Researcher: The target is a bacterial CENP-V/GFA domain-containing protein.

Target sequence: MESARLTGRCLCGAVHYGSPGPVLFSIVCHCRDCQRASGSGGVPVLGVPKPSFICQGPVKQSRIIGGSGLPAVRNFCGDCGSLLFGTPESAPEMVTIYVGSLDDPALFSPTAVLFVGQRPPWAKLATPLTEHETLPEH

Starting minibinder: DDDWAKKMSDDQFYFQVFLSRLALKQLKKNGEKDKDTYDKFARIFKRALKARGFGEEDIEFLLQ

Predicted starting complex, target first:
């Protein structure tokens, strides 16, 4: 039996979640929507299948239509406001975990950096990764 | 049904397509272990693309 490989929580501990994986993707997104929603220079995220994702606690949602960047539905703790994960409306059954909410954020191993044209100069990663001005070419 | 695909901006929709393609490639690489998940994701992905007006040939290209 494979235990929950990825676990996380909000700042106050009222919301916690887990997933056995697999990790479907690991990216850093620098679009302005991600910056504004997180209050950071970019958002490191990883994806897991939704059916095996388990979450407990007072989660609230913020829904933005018409913007660009990561999935439009963002889940945060209703008690402390911590941004935890996204649930894309249109994608196959996936959850995009905001890496800062992981219990062990060192599990994050990004493979690509997106929207670097919108990245503030101070937000460049220390490790070399494939960088894209917006999205990789089809 | 798939009305959400019609309401999204082009940028949001293409970003969701990008993430879905990454997920499908990883599930396919994982092999038999994740075959059922791959099949479900691919079915949903194709349905969303059809709802947005993609033809069969374009859909098959995006699944490569």

Modeller: Every structure and binding outcome here is predicted rather than measured.

Researcher: The first mutant is F15L. What does that do?

Modeller: The binder's Phe15, in helix 2, lies against target Ile27, Leu70, Leu114 and Phe115. Leucine gives a predicted loss, so the starting design remains the baseline. No reliable binding arrangement emerges, perhaps because a shorter, branched side chain spans this hydrophobic patch poorly.

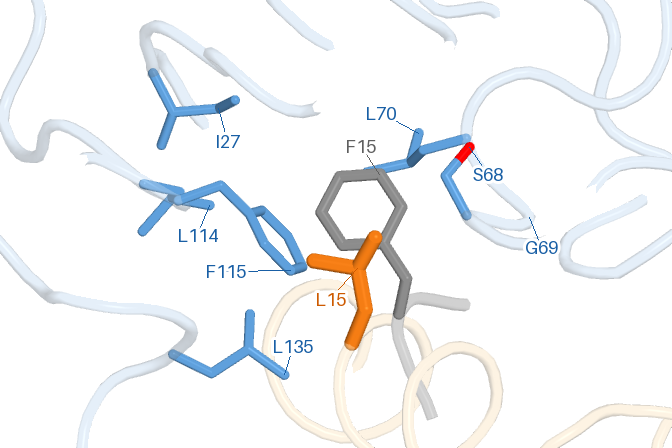
F15L near target Ile27, Leu70, Leu114 and Phe115, with the old side chain gray, the new one orange and target residues blue. Dashes in these pictures mark polar contacts in a single prediction; some don't hold up in repeat predictions, and the text doesn't count them.

Researcher: What about D34T, in a binder loop?

Modeller: Asp34 only grazes target Pro22. Threonine is predicted to make little difference and is not kept. It grazes the same proline, while the binder shifts and trades contacts elsewhere: its Asn30 reaches target Pro22, for example, and its Phe41 leaves target Leu24. Those changes may cancel out.

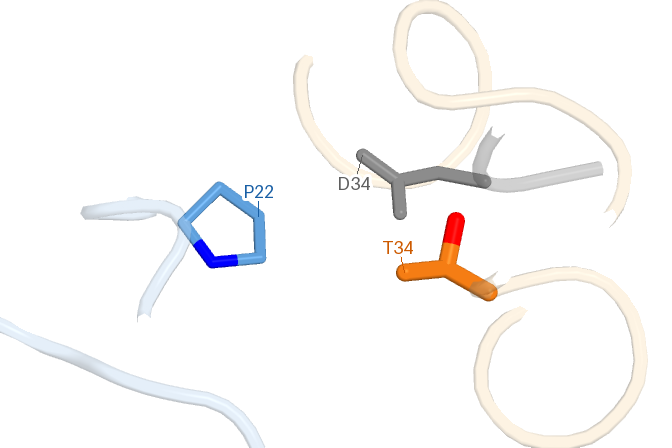
D34T beside target Pro22.

Researcher: And K7R, in helix 1?

Modeller: The binder's Lys7 has no lasting contact with the target. Arginine brings a predicted gain, and K7R enters the baseline. It has no steady partner either. Elsewhere, binder Ile44 picks up target Ala91, and binder Phe41 and Ile44 both leave target Glu93. The contacts don't explain the gain.

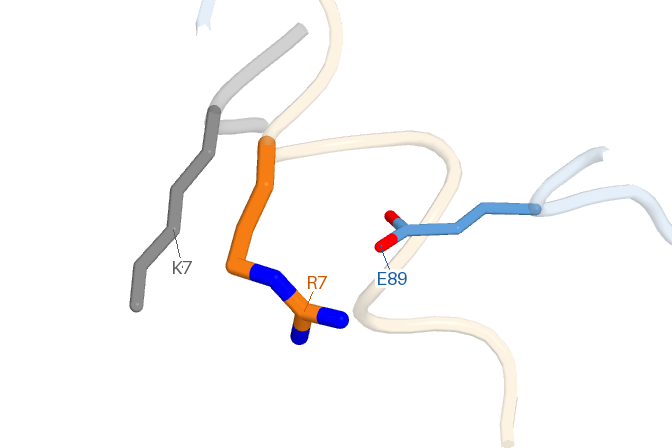
K7R with target Glu89.

Researcher: How does F18T compare with that baseline?

Modeller: Phe18, on binder helix 2, rests against target Leu114 and Leu135. Threonine is expected to hurt, so phenylalanine stays. The binder shifts, and the new residue touches target Pro136 instead of the leucines. A small, polar side chain probably cannot cover the nonpolar surface that the ring does.

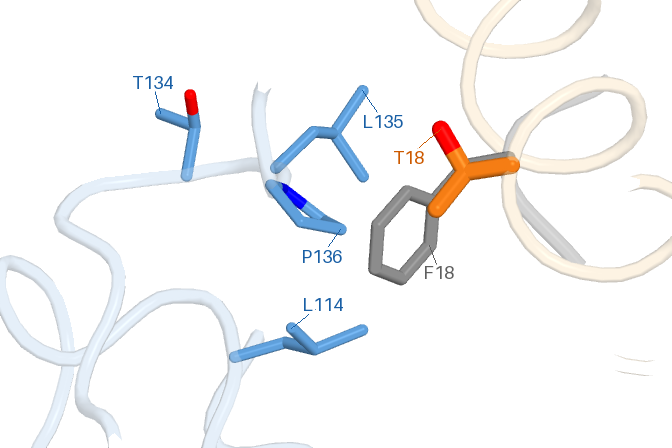
F18T among target Leu114, Leu135 and Pro136.

Researcher: What happens with A23G?

Modeller: The binder's Ala23, also in helix 2, sets its methyl group against target Leu24. The predicted loss is large, and the mutation is dropped. The binder can no longer be placed with confidence. Glycine removes the methyl and tends to destabilize helices, and either effect could contribute.

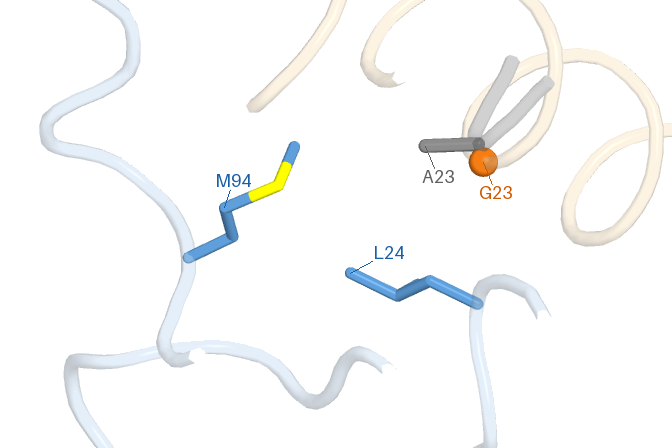
A23G near target Leu24 and Met94.

Researcher: Next is a double mutant, W4I+L27V.

Modeller: Trp4, in binder helix 1, covers target Glu89, Ser90 and Ala91, while Leu27, in binder helix 2, meets target Leu24. Together the mutations are expected to hurt badly, and neither is kept. The prediction settles on no dependable complex. Both replacements are smaller and beta-branched, which could cost packing and helix stability, but their effects cannot be separated.

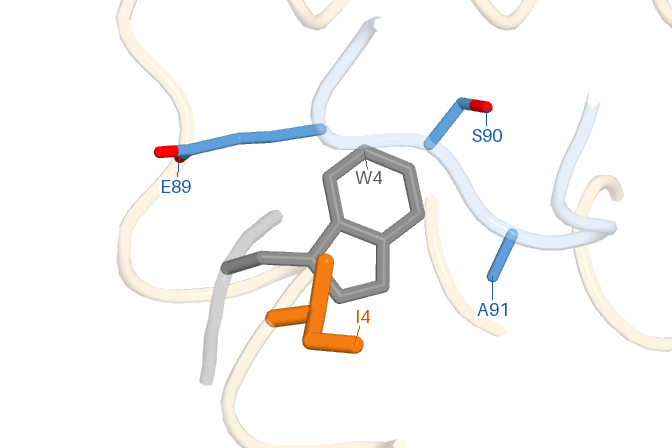
W4I, overlaid on the earlier design's pose, with target Glu89, Ser90 and Ala91.

Researcher: Back in the loop, what does D34V do?

Modeller: In this baseline, binder Asp34 sits against target Pro22. Valine produces a large predicted loss and is discarded. Where the binder sits becomes uncertain. The similarly shaped threonine is neutral in the starting design, so this loop position may need a polar group, although the backgrounds differ.

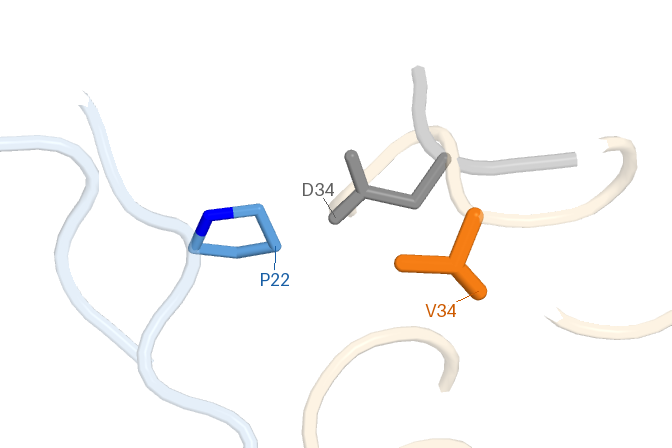
D34V beside target Pro22, superimposed on the earlier design's pose.

Researcher: How does Q26M fare?

Modeller: Gln26, on binder helix 2, leans on target Leu24. Methionine is expected to hurt considerably, so the baseline stands. No convincing bound arrangement appears. Although methionine seems a natural partner for leucine, glutamine may suit a partly exposed site, packing with its stem while its amide stays in water.

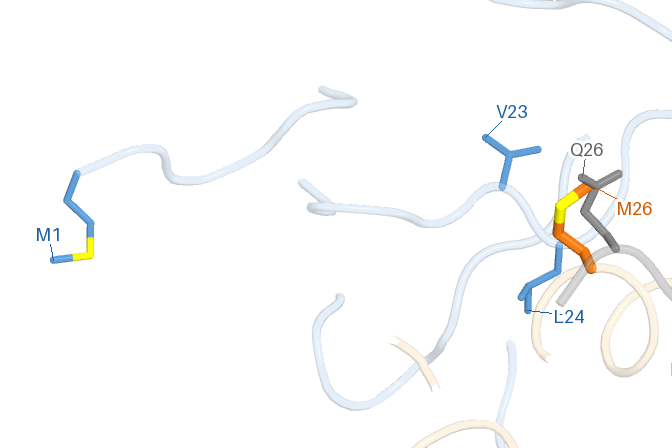
Q26M near target Val23 and Leu24.

Researcher: And L19F, on the same helix?

Modeller: Binder Leu19 contacts target Phe25. This mutant shows a large predicted loss and is set aside. Its placement on the target is unresolved. The bulkier ring may be hard to accommodate as this baseline sits, though there are no reliable contacts to confirm that.

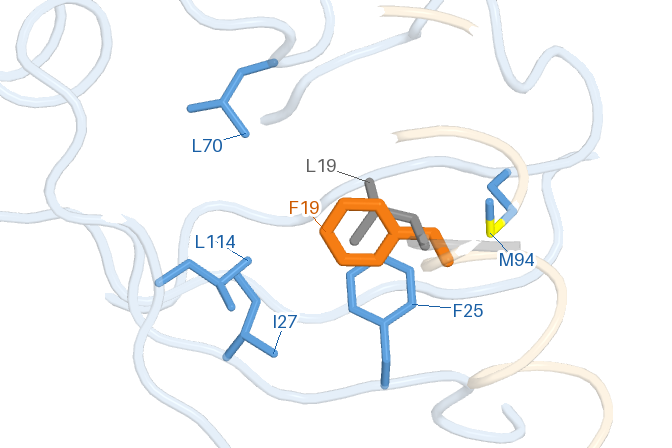
L19F among target Phe25, Ile27, Met94 and Leu114.

Researcher: What does N30Y change?

Modeller: Asn30, further along binder helix 2, just brushes target Pro22. A large predicted loss follows, so asparagine remains. The tyrosine mutant has no well-defined docking position. Its ring might not fit here, but so faint an original contact offers little explanation.

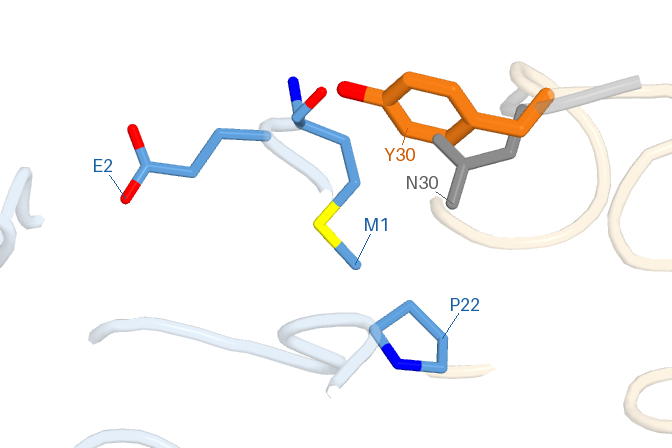
N30Y, laid over the earlier design's pose, near target Met1, Glu2 and Pro22.

Researcher: What about Q16H?

Modeller: Gln16, in binder helix 2, lightly touches target Glu89 and Ser90. Histidine is expected to help, and Q16H joins K7R in the baseline. His16 rests against target Ser90 and hydrogen-bonds to its backbone. The binder shifts: its Met8 also meets that serine, and its Gln12 forms a backbone hydrogen bond to it and reaches target Leu70. Meanwhile, binder Phe15 leaves target Leu114, and binder Ile44 leaves target Ala91 and Pro92. A ring able both to pack and to hydrogen-bond plausibly anchors this target loop better.

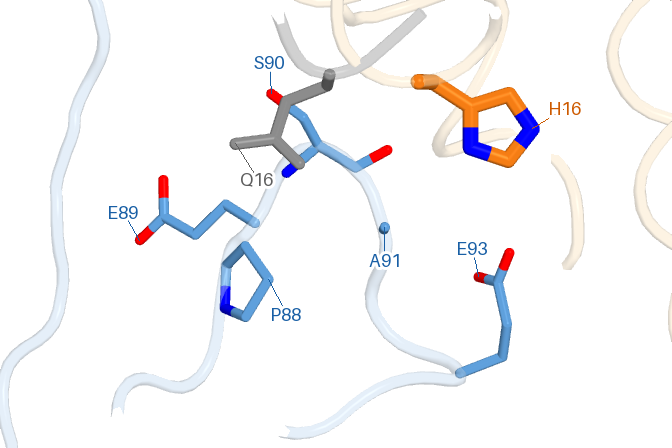
Q16H alongside target Glu89, Ser90 and Ala91.

Researcher: On that background, how does D34E do?

Modeller: Binder Asp34 still lies against target Pro22. Glutamate gives a predicted loss and is not adopted. It keeps the proline contact, but binder Gln12 loses target Leu70 and its hydrogen bond to target Ser90, which binder Phe15 also leaves. Since the charge is unchanged, the extra length may be disturbing how the binder sits.

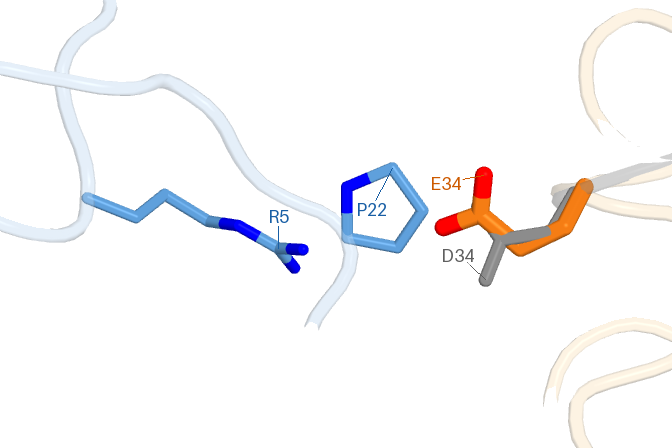
D34E with target Arg5 and Pro22.

Researcher: What comes of Y14H+L19F, both in helix 2?

Modeller: Binder Tyr14 skims target His138, and binder Leu19 now touches target Phe25 and Met94. Predicted binding is about level, so the baseline is unchanged. Phe19 keeps leucine's partners, and both new residues reach target Leu135, while binder Gln12 loses its hydrogen bond to target Ser90. Phenylalanine can therefore fit at position 19 in some settings. The difference from L19F alone could come from Y14H, Q16H or both.

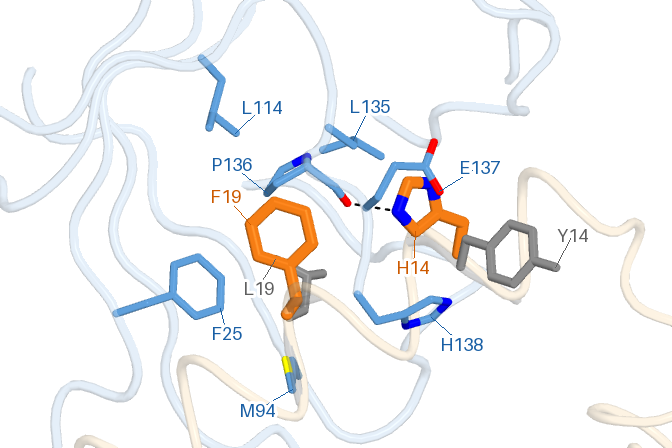
Y14H+L19F near target Phe25, Met94, Leu135 and His138.

Researcher: Moving to helix 3, what does T37S do?

Modeller: The binder's Thr37 contacts target Pro22. The prediction is essentially unchanged, and threonine stays. Serine makes the same contact, suggesting that threonine's methyl group contributes little.

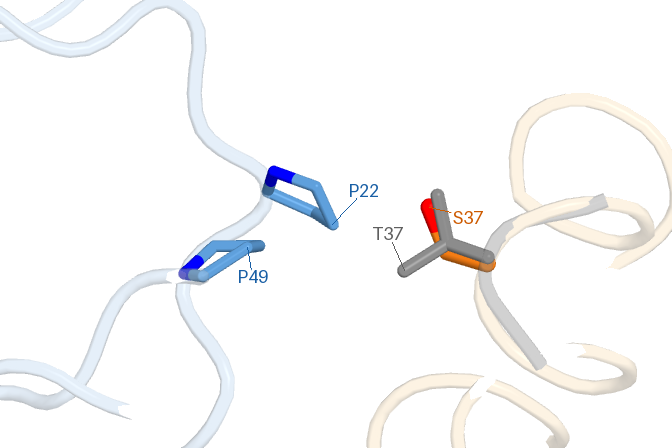
T37S near target Pro22 and Pro49.

Researcher: And F41N?

Modeller: Phe41, on binder helix 3, nestles among target Leu24, Pro49, Glu93 and Met94. Asparagine is expected to hurt severely and is rejected. It retains only a glancing contact with Glu93. Binder Gln12 and Phe15 also lose interactions with target Ser90, as does binder Thr37 with target Pro22. A small amide probably leaves this largely nonpolar site unfilled, loosening the wider interface.

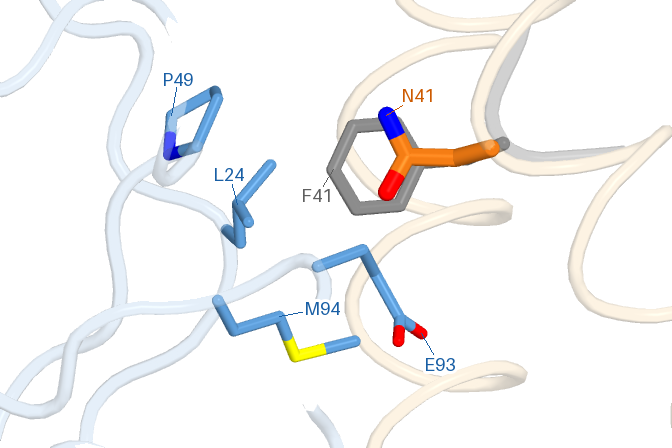
F41N among target Leu24, Pro49, Glu93 and Met94.

Researcher: How about L27F?

Modeller: Leu27, on binder helix 2, now lies against target Pro22 and Leu24. The result is a large predicted loss, so leucine is retained. No trustworthy complex emerges. The rigid ring may be too bulky for the space leucine occupies.

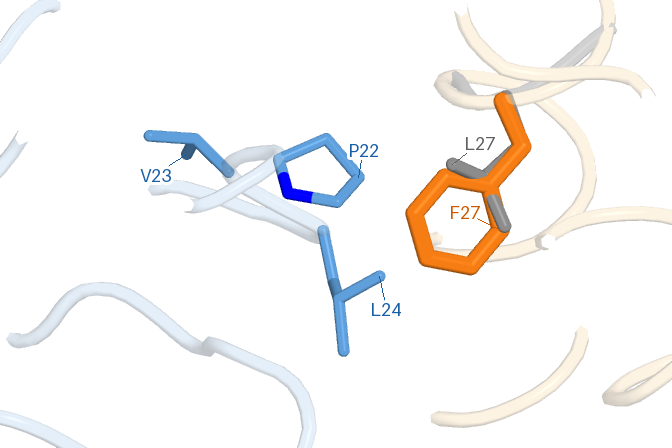
L27F, placed on the earlier design's pose, beside target Pro22, Val23 and Leu24.

Researcher: What is the prediction for F41G?

Modeller: This removes the binder ring that touches target Leu24, Pro49, Glu93 and Met94. It gives a large predicted loss and is not carried forward. The binder has no clear position on the target. As with asparagine, lost packing is the likely cause, and glycine may also weaken helix 3.

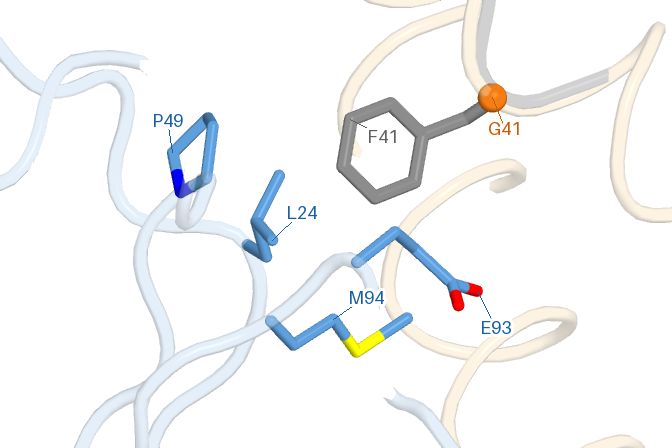
F41G, overlaid on the earlier design's pose, with target Leu24, Pro49, Glu93 and Met94.

Researcher: And the pair F15M+F41Y?

Modeller: In the baseline, binder Phe15 touches target Leu70, Ser90 and Leu135, and binder Phe41 touches target Leu24, Pro49, Glu93 and Met94. The pair yields a predicted gain, and both are kept. Met15 holds Ser90 and Leu135 but gives up Leu70. Tyr41 leaves Leu24, keeps the other partners and hydrogen-bonds to the backbone of target Glu93. Binder Gln12 loses its hydrogen bond to target Ser90. Tyrosine may add a polar anchor while preserving aromatic packing, and flexible methionine may adapt where branched leucine cannot. Neither mutation appears alone, so the credit belongs to the pair.

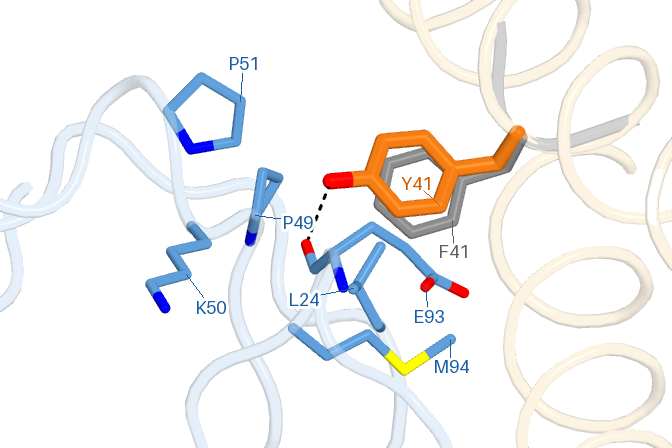
F41Y with target Leu24, Pro49, Glu93 and Met94.

Researcher: Which design is best overall?

Modeller: The one carrying K7R+F15M+Q16H+F41Y, a large predicted gain over the start, with a confidently modelled interface.

Final sequence: DDDWAKRMSDDQFYMHVFLSRLALKQLKKNGEKDKDTYDKYARIFKRALKARGFGEEDIEFLLQ

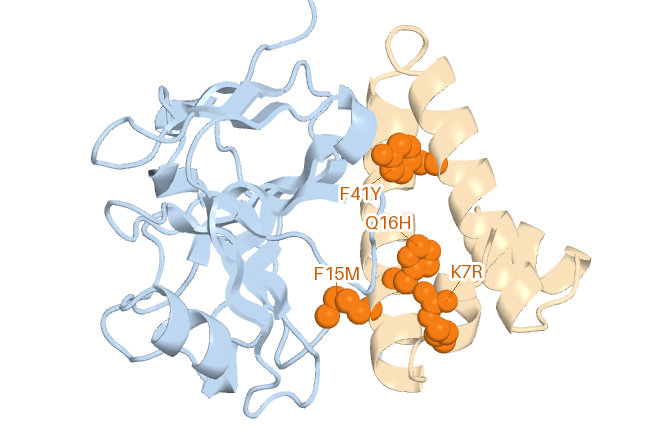
The whole final complex, with the target pale blue, the binder pale orange and the side chains changed by K7R+F15M+Q16H+F41Y as orange spheres.

Researcher: So what does this target want from a binder?

Modeller: The predictions favor a mostly hydrophobic face on binder helix 2. Its Leu19 and Leu22 meet target Phe25, and its Ala23, Gln26 and Leu27 gather around target Leu24. Its Phe18 supplies a large nonpolar surface for target Leu114, Leu135 and Pro136.

They also favor rings that both pack and hydrogen-bond to the target's loop backbone: binder His16 at target Ser90, and binder Tyr41 at target Glu93, the latter supported only together with binder Met15. Arginine is preferred at binder position 7, for unclear reasons. Near target Pro22, short polar binder residues suit: aspartate or threonine at 34, and threonine or serine at 37.

In the binder, the predictions argue against small replacements at 18 or 41, glycine at 23, leucine at 15, valine or glutamate at 34, and W4I+L27V. Extra hydrophobicity or bulk is no dependable gain either: Q26M, L27F and N30Y are all expected to hurt badly, and L19F is at best neutral, depending on the surrounding sequence.